# Sequence variants of an antibody Fv against CutA

The target is the bacterial divalent-cation tolerance protein CutA.

Target sequence: MTVEPEILVLSTTPTRAEAERLGRLLVDKKLVACVNIIPQITSIFLWEDSVATEEEVLLLMKSTMGRFDDIEKLIKEHHSYSVPEIIATPILKGSREYLSWIHEVTSRTS

Starting Fv, with heavy (HC) and light (LC) chains each numbered sequentially: VH: QVQLQQSGTELVMPGASVKMSCKASGYISKLVSFHWVKQRPGQGLEWIGSILVLNDKTSHNEKFKGKATLTVDESSSTAYMQLSSLTSEDSAVYFCSRSGFRTYGMDYWGQGTSVTVSS VL: DIVLTQSPAILSVSPGERVSFSCRASQNIIDILHWYQQRTNESPRLIIKYASRLESGIPSRFSGSGSGTDFTLSINSVESEDIADYYCQQINKHGGTFGGGTKLELK

The two are predicted to dock like this:
Amino acid sequence: MTVEPEILVLSTTPTRAEAERLGRLLVDKKLVACVNIIPQITSIFLWEDSVATEEEVLLLMKSTMGRFDDIEKLIKEHHSYSVPEIIATPILKGSREYLSWIHEVTSRTS
Amino acid sequence: QVQLQQSGTELVMPGASVKMSCKASGYISKLVSFHWVKQRPGQGLEWIGSILVLNDKTSHNEKFKGKATLTVDESSSTAYMQLSSLTSEDSAVYFCSRSGFRTYGMDYWGQGTSVTVSS
Amino acid sequence: DIVLTQSPAILSVSPGERVSFSCRASQNIIDILHWYQQRTNESPRLIIKYASRLESGIPSRFSGSGSGTDFTLSINSVESEDIADYYCQQINKHGGTFGGGTKLELK
Repeated sequence: MTVEPEILVLSTTPTRAEAERLGRLLVDKKLVACVNIIPQITSIFLWEDSVATEEEVLLLMKSTMGRFDDIEKLIKEHHSYSVPEIIATPILKGSREYLSWIHEVTSRTS
Repeated sequence: QVQLQQSGTELVMPGASVKMSCKASGYISKLVSFHWVKQRPGQGLEWIGSILVLNDKTSHNEKFKGKATLTVDESSSTAYMQLSSLTSEDSAVYFCSRSGFRTYGMDYWGQGTSVTVSS
Repeated sequence: DIVLTQSPAILSVSPGERVSFSCRASQNIIDILHWYQQRTNESPRLIIKYASRLESGIPSRFSGSGSGTDFTLSINSVESEDIADYYCQQINKHGGTFGGGTKLELK
């Protein structure tokens, strides 16, 4: 059996309450092992030829590559943005026990 | 700043159809959604539906499924709504509005198109 | 279907008074609720998004609060330009609804 690469998935929400709801749904369905919520970030971006600034909340999700499509589907279903940020990066290294836990959680059926 | 210019007043016969337009000034992102809202004289606001420019995906208030058809022309930055099988209940002002990709909240609104269905 | 119930239907106030508008949702919508102002013969205008976030260009006398099912729009000190109808709205990818509105008028 192949071991799926561990990934860190990032998303943003407009509010802490929405981030907490999404995080609970994702963990409950075992799509992620953990969600870290950073309650206040400043996002600076180009929109319609102008620089925009927004206050947001950042979600850091610990999971595996095989779960990404299901994570994306759940976030799109429940997110208050019409086009939410959902991006992933590989976890190049981690402590053995912690990575084992990520796989243990995300390999179960919900 | 984005401005939405709607087509002019419509006086139509019962049973007919009407197609109204909503043109955005300047450049619009494909990630914008256009919305349509009904307001009868002296009444509140009623959401009809929306269309995402990127892929023409629509969402409708169930009450307006089959009544309202939403389209968008990306090249002209113009959204359209066609109302079919008009009755006196369809006499109203119809607003277009838009939302960006970070919210479904409607940040820019057109001036409204008045539709009167003669009886 | 989510129903938004606004109360009262009409608020009559004197200039300078504080006023509050109520919006109640039939089910938990977290804080995904937006407020609009519509002056007579004008298009609606977004004033508050996500229950409490003031839109750019809206006077600081406006504020919003609430989460779950109970939401409040407040005007700290009413000015004559604030005479309008006020609507709450919930909306997501599945669709949206407006409340029935509350008319603000001067005594």

All structures and substitution effects are inferred from computational predictions, not measured.

## CDR-H3 and the neighbouring light-chain loops

Carrying HC F101->R + LC D31->L, the binder is predicted to bind less readily. Arginine keeps the backbone hydrogen bonds to target S82 and V83 but loses the phenyl ring's contact with W47. Leucine cannot reproduce the aspartate's hydrogen bond to target T15. The starting design remains the current lead.

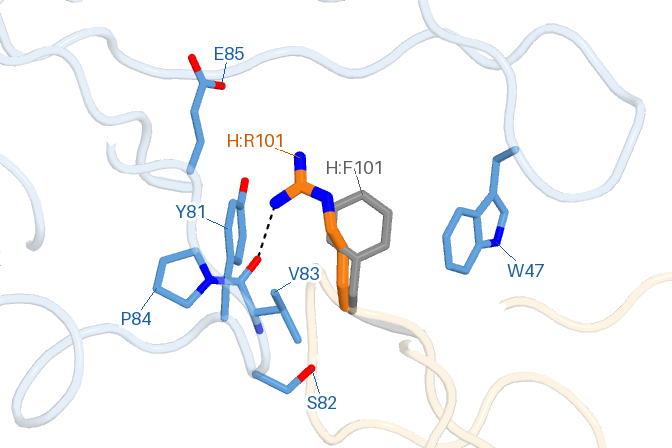
HC F101->R near target W47, S82 and V83, with the old side chain gray, the new one orange and target residues blue. The close-ups each come from a single predicted structure, whose polar contacts are dashed; the text follows the consensus of the predictions, so the two can differ.

Modelling places HC S29->T + HC G100->D + HC R102->P far below the current lead. No reliable pose emerges. Originally, HC S29 touches target W47, HC G100 bonds to S82, and HC R102 forms a salt bridge with E56. Proline removes that charge and, together with the loss of glycine, may restrict the loop's shape.

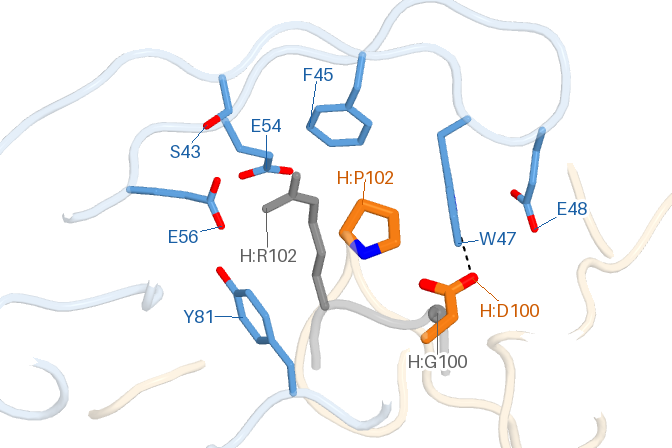
HC R102->P and HC G100->D with target F45, W47, E56 and Y81.

If HC Y27->I + LC Y50->R is introduced, binding is expected to weaken. HC 27 loses only a marginal contact with target E48. LC Y50 lies against target P14, T15 and S80 and hydrogen-bonds to S80. Arginine instead bonds to the backbone of P14 and E55, leaving T15 and S80.

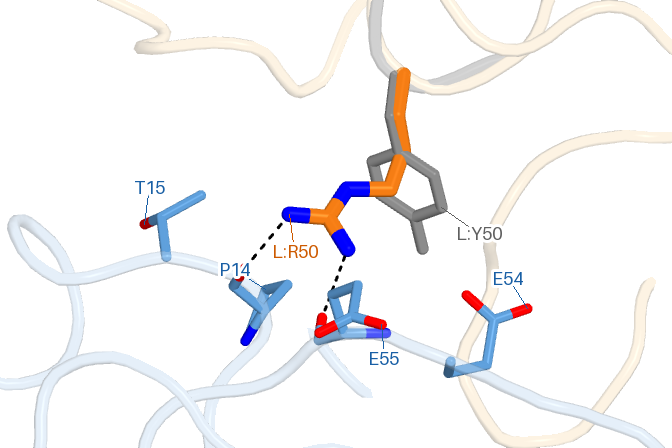
LC Y50->R near target P14, T15 and E55, with the old binder superposed on the new pose.

Incorporating LC D31->L + LC H94->D reduces predicted affinity. The hydrogen bonds from these positions to target T15 and E77, respectively, both disappear, and an aspartate may be repelled by E77. CDR-H3 also loses backbone bonds to target S82 and V83.

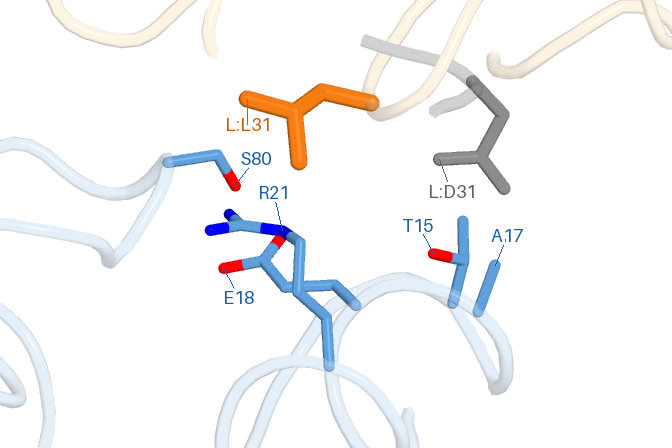
LC D31->L with target T15, A17, E18 and R21.

The model suggests that HC R102->I + LC I32->T + LC Y50->V leaves affinity far lower than before. The binder's placement is too uncertain to assign new contacts. The substitutions remove the arginine paired with target E56 and shrink two side chains that meet S80.

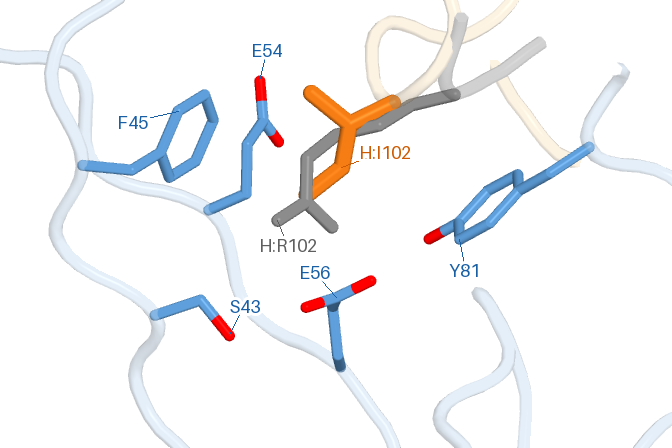
HC R102->I with target F45, E54, E56 and Y81.

With HC F101->Y + HC D107->L + LC R53->K, the binder is predicted to bind more readily, and this variant becomes the current lead. Tyrosine lies against both target F45 and W47, while backbone pairing with S82 passes from HC 101 to HC R102. Lysine retains the bonds to the target P14 and E55 backbone, and HC 107 has no persistent contact in either form. Engaging both aromatic residues may help, although no substitution is isolated.

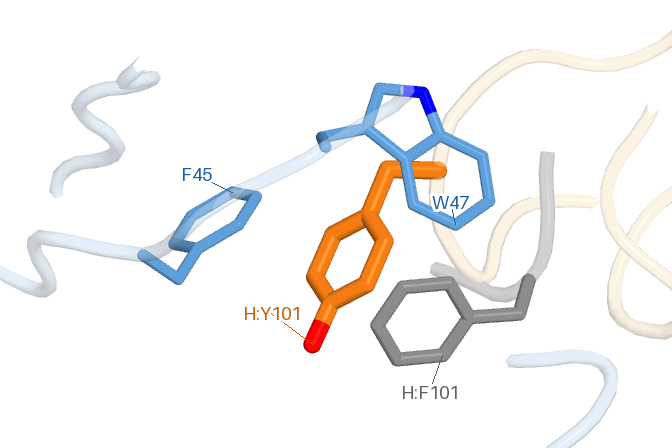
HC F101->Y beside target F45 and W47, with the old binder superposed on the new pose.

HC Y101->F + LC Y50->M ranks below the current lead in the prediction. Phenylalanine still meets target F45 and W47, and methionine still meets P14, T15 and S80. The hydrogen bond to S80 is lost, but either missing hydroxyl, or the missing LC ring, could matter.

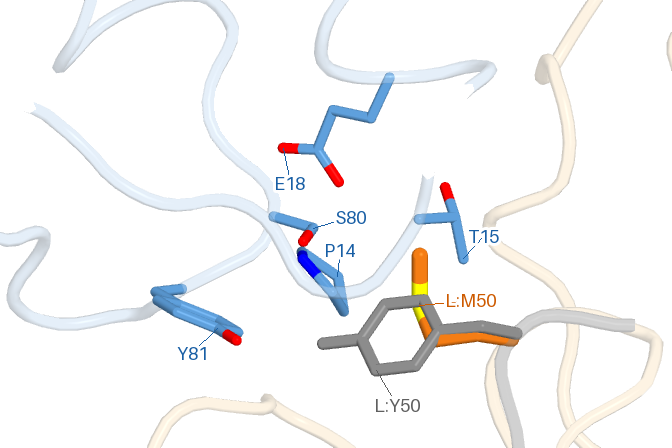
LC Y50->M with target P14, T15 and S80.

## CDR-H1 and the edges of the interface

Introducing HC V32->L + LC I32->M should leave modelled binding about the same, so neither is retained. Leucine preserves contact with target W47, and methionine extends from S80 to E18 and R21. Lost bonds to target S82 and E55 may offset this wider reach.

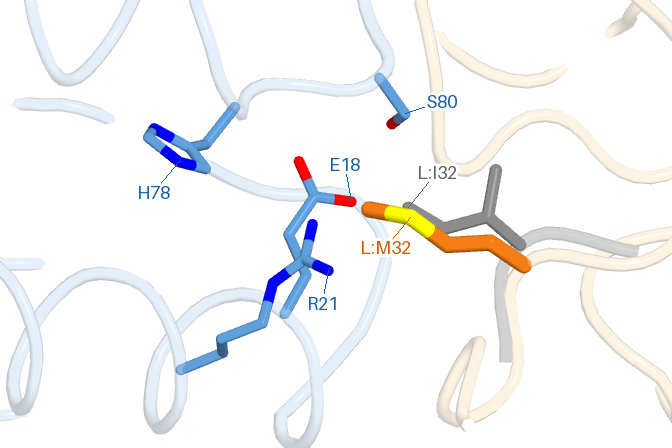
LC I32->M with target E18, R21 and S80.

Incorporating HC S33->D + LC K53->R boosts predicted affinity and gives a new lead. Aspartate hydrogen-bonds to target S82, where serine had no lasting contact. HC S29 also gains a bond to target E48, and HC L52 meets V83. Arginine makes the same backbone bonds as lysine, so the aspartate is the likelier contributor.

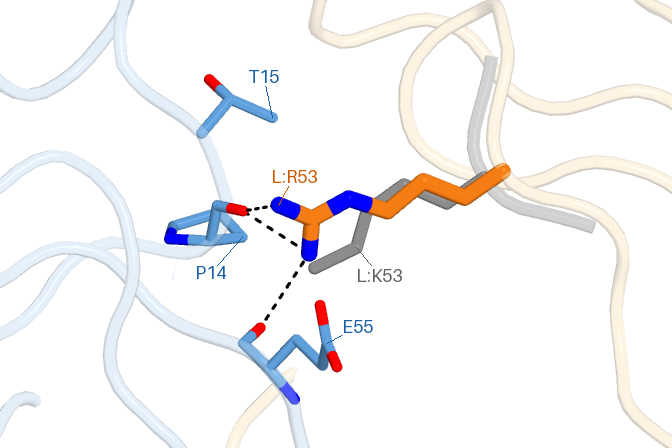
LC K53->R with target P14, T15 and E55.

The model suggests that HC I28->F + LC R53->K leaves affinity roughly where it was. HC 28 gives up a glancing contact with target E48, and lysine again bonds to the P14 and E55 backbone. Either basic residue appears adequate, and the current lead keeps arginine.

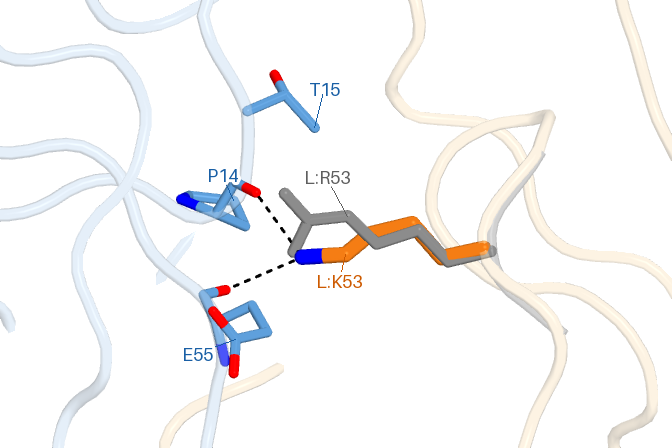
LC R53->K with target P14, T15 and E55.

## Contacts around target T15 and S80 to V83

Bearing HC L31->I + HC R102->P + LC Y50->H, the binder is expected to bind less readily. Isoleucine adds contact with target W47. Proline, which has neither a charge nor a backbone NH, forfeits salt bridges to target E56 and E85, a hydrogen bond to T12 and backbone pairing with S82. Histidine fails to reach target S80.

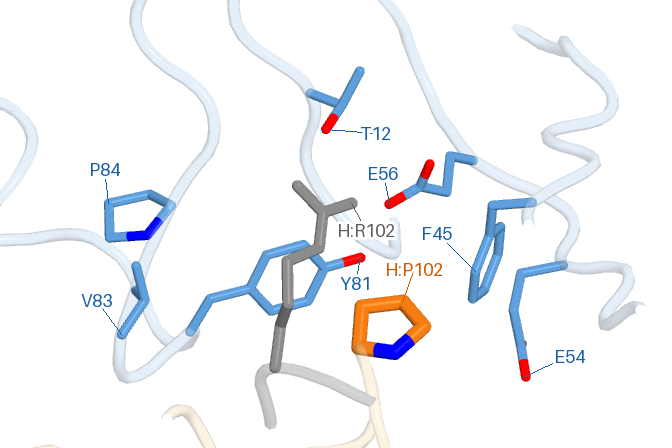
HC R102->P with target T12, E56, Y81 and V83.

The prediction puts HC L52->E + LC I30->Y + LC D31->H far below the current lead. Glutamate abandons the nonpolar contact with target V83, tyrosine keeps R21 but loses E18, and histidine only grazes T15 without a hydrogen bond. The bond from HC D33 to target S82 also disappears, so the penalty may be spread across both chains.

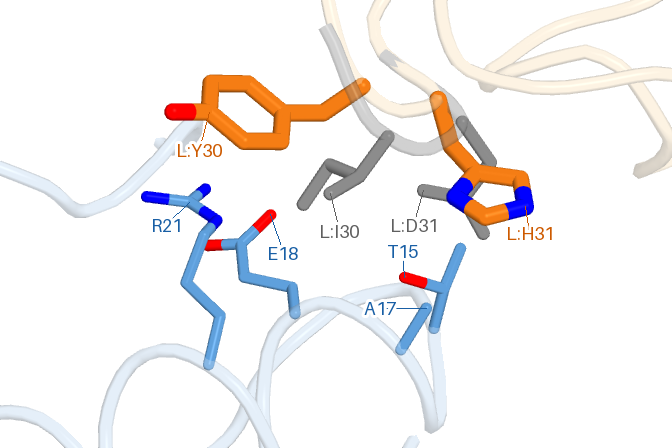
LC D31->H and LC I30->Y with target T15, A17, E18 and R21.

If HC Y101->P + HC T103->R + HC Y104->R is introduced, little change in binding is predicted, and the current lead stands. Proline preserves contact with target F45 and W47, suggesting that this site accepts a nonaromatic ring. HC R103 gains a salt bridge to target E54, and HC R104 adds bonds to the backbone of H79, S80 and Y81. These gains may be balanced by HC R102 losing its bonds to target T12 and S82.

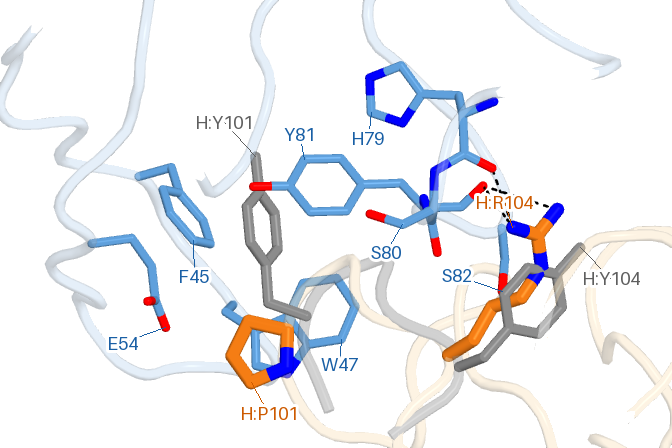
HC Y104->R and HC Y101->P with target F45, W47, H79, S80 and Y81.

Incorporating HC Y27->F + LC I30->M + LC Y50->L lowers computed affinity. Phenylalanine and methionine add contacts with target D49 and A17, respectively. Leucine, however, keeps only target P14 and T15, losing S80, and HC R102 again loses backbone pairing with S82.

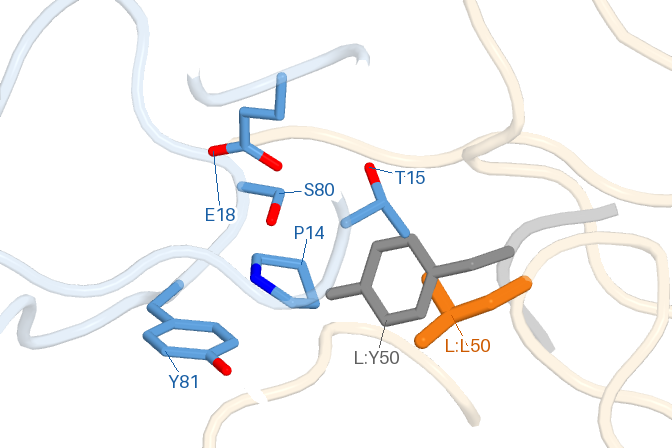
LC Y50->L with target P14, T15 and S80.

The model suggests that HC Y101->W + HC G105->I raises affinity, and both are retained. The larger indole spans target F45 and W47 and also reaches E54 and E56, while HC R102 gains backbone pairing with V83. Isoleucine makes no stable target contact, though it might influence loop shape. The gain comes despite LC Y50 losing target S80, so that contact is evidently not essential.

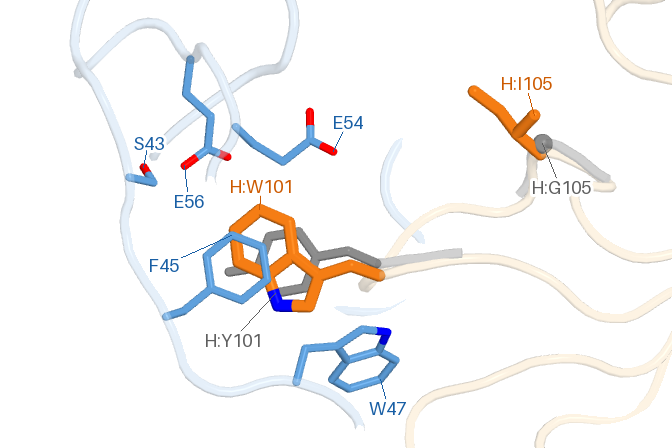
HC Y101->W and HC G105->I with target F45, W47, E54 and E56.

## The resulting interface

This last variant is the best overall, with a confidently modelled interface and far better predicted binding than the start. Its net substitutions are HC S33->D + HC F101->W + HC G105->I + HC D107->L.

Final sequence: VH: QVQLQQSGTELVMPGASVKMSCKASGYISKLVDFHWVKQRPGQGLEWIGSILVLNDKTSHNEKFKGKATLTVDESSSTAYMQLSSLTSEDSAVYFCSRSGWRTYIMLYWGQGTSVTVSS VL: DIVLTQSPAILSVSPGERVSFSCRASQNIIDILHWYQQRTNESPRLIIKYASRLESGIPSRFSGSGSGTDFTLSINSVESEDIADYYCQQINKHGGTFGGGTKLELK

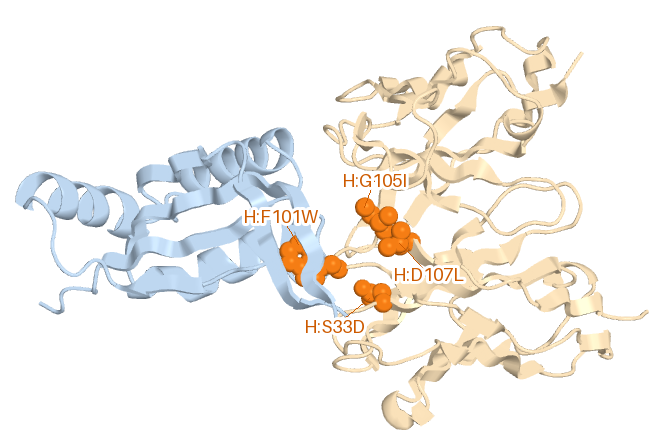
The final complex, with the target pale blue, the binder pale orange and side chains that differ from the start as orange spheres.

Because substitutions were always combined, preferences at single positions remain inferences. The predictions favor a large ring at HC 101 against target F45 and W47, with small nonpolar support from HC V32. They favor arginine at HC 102, its charge meeting target E56 and its backbone pairing with S82 and V83. Aspartate at HC 33 supplies another bond to target S82, and HC Y104 covers S80 to S82. Basic residues at HC 98, LC 49 and LC 93 complement target E48, E54 and E77.

Around target P14 and T15, the predictions favor tyrosine at LC 50, aspartate at LC 31, and arginine or lysine at LC 53. Every variant replacing HC R102, LC Y50 or LC D31 fares worse in the model, so those substitutions are best avoided, as probably are arginine at HC 101 and an acidic residue facing target E77.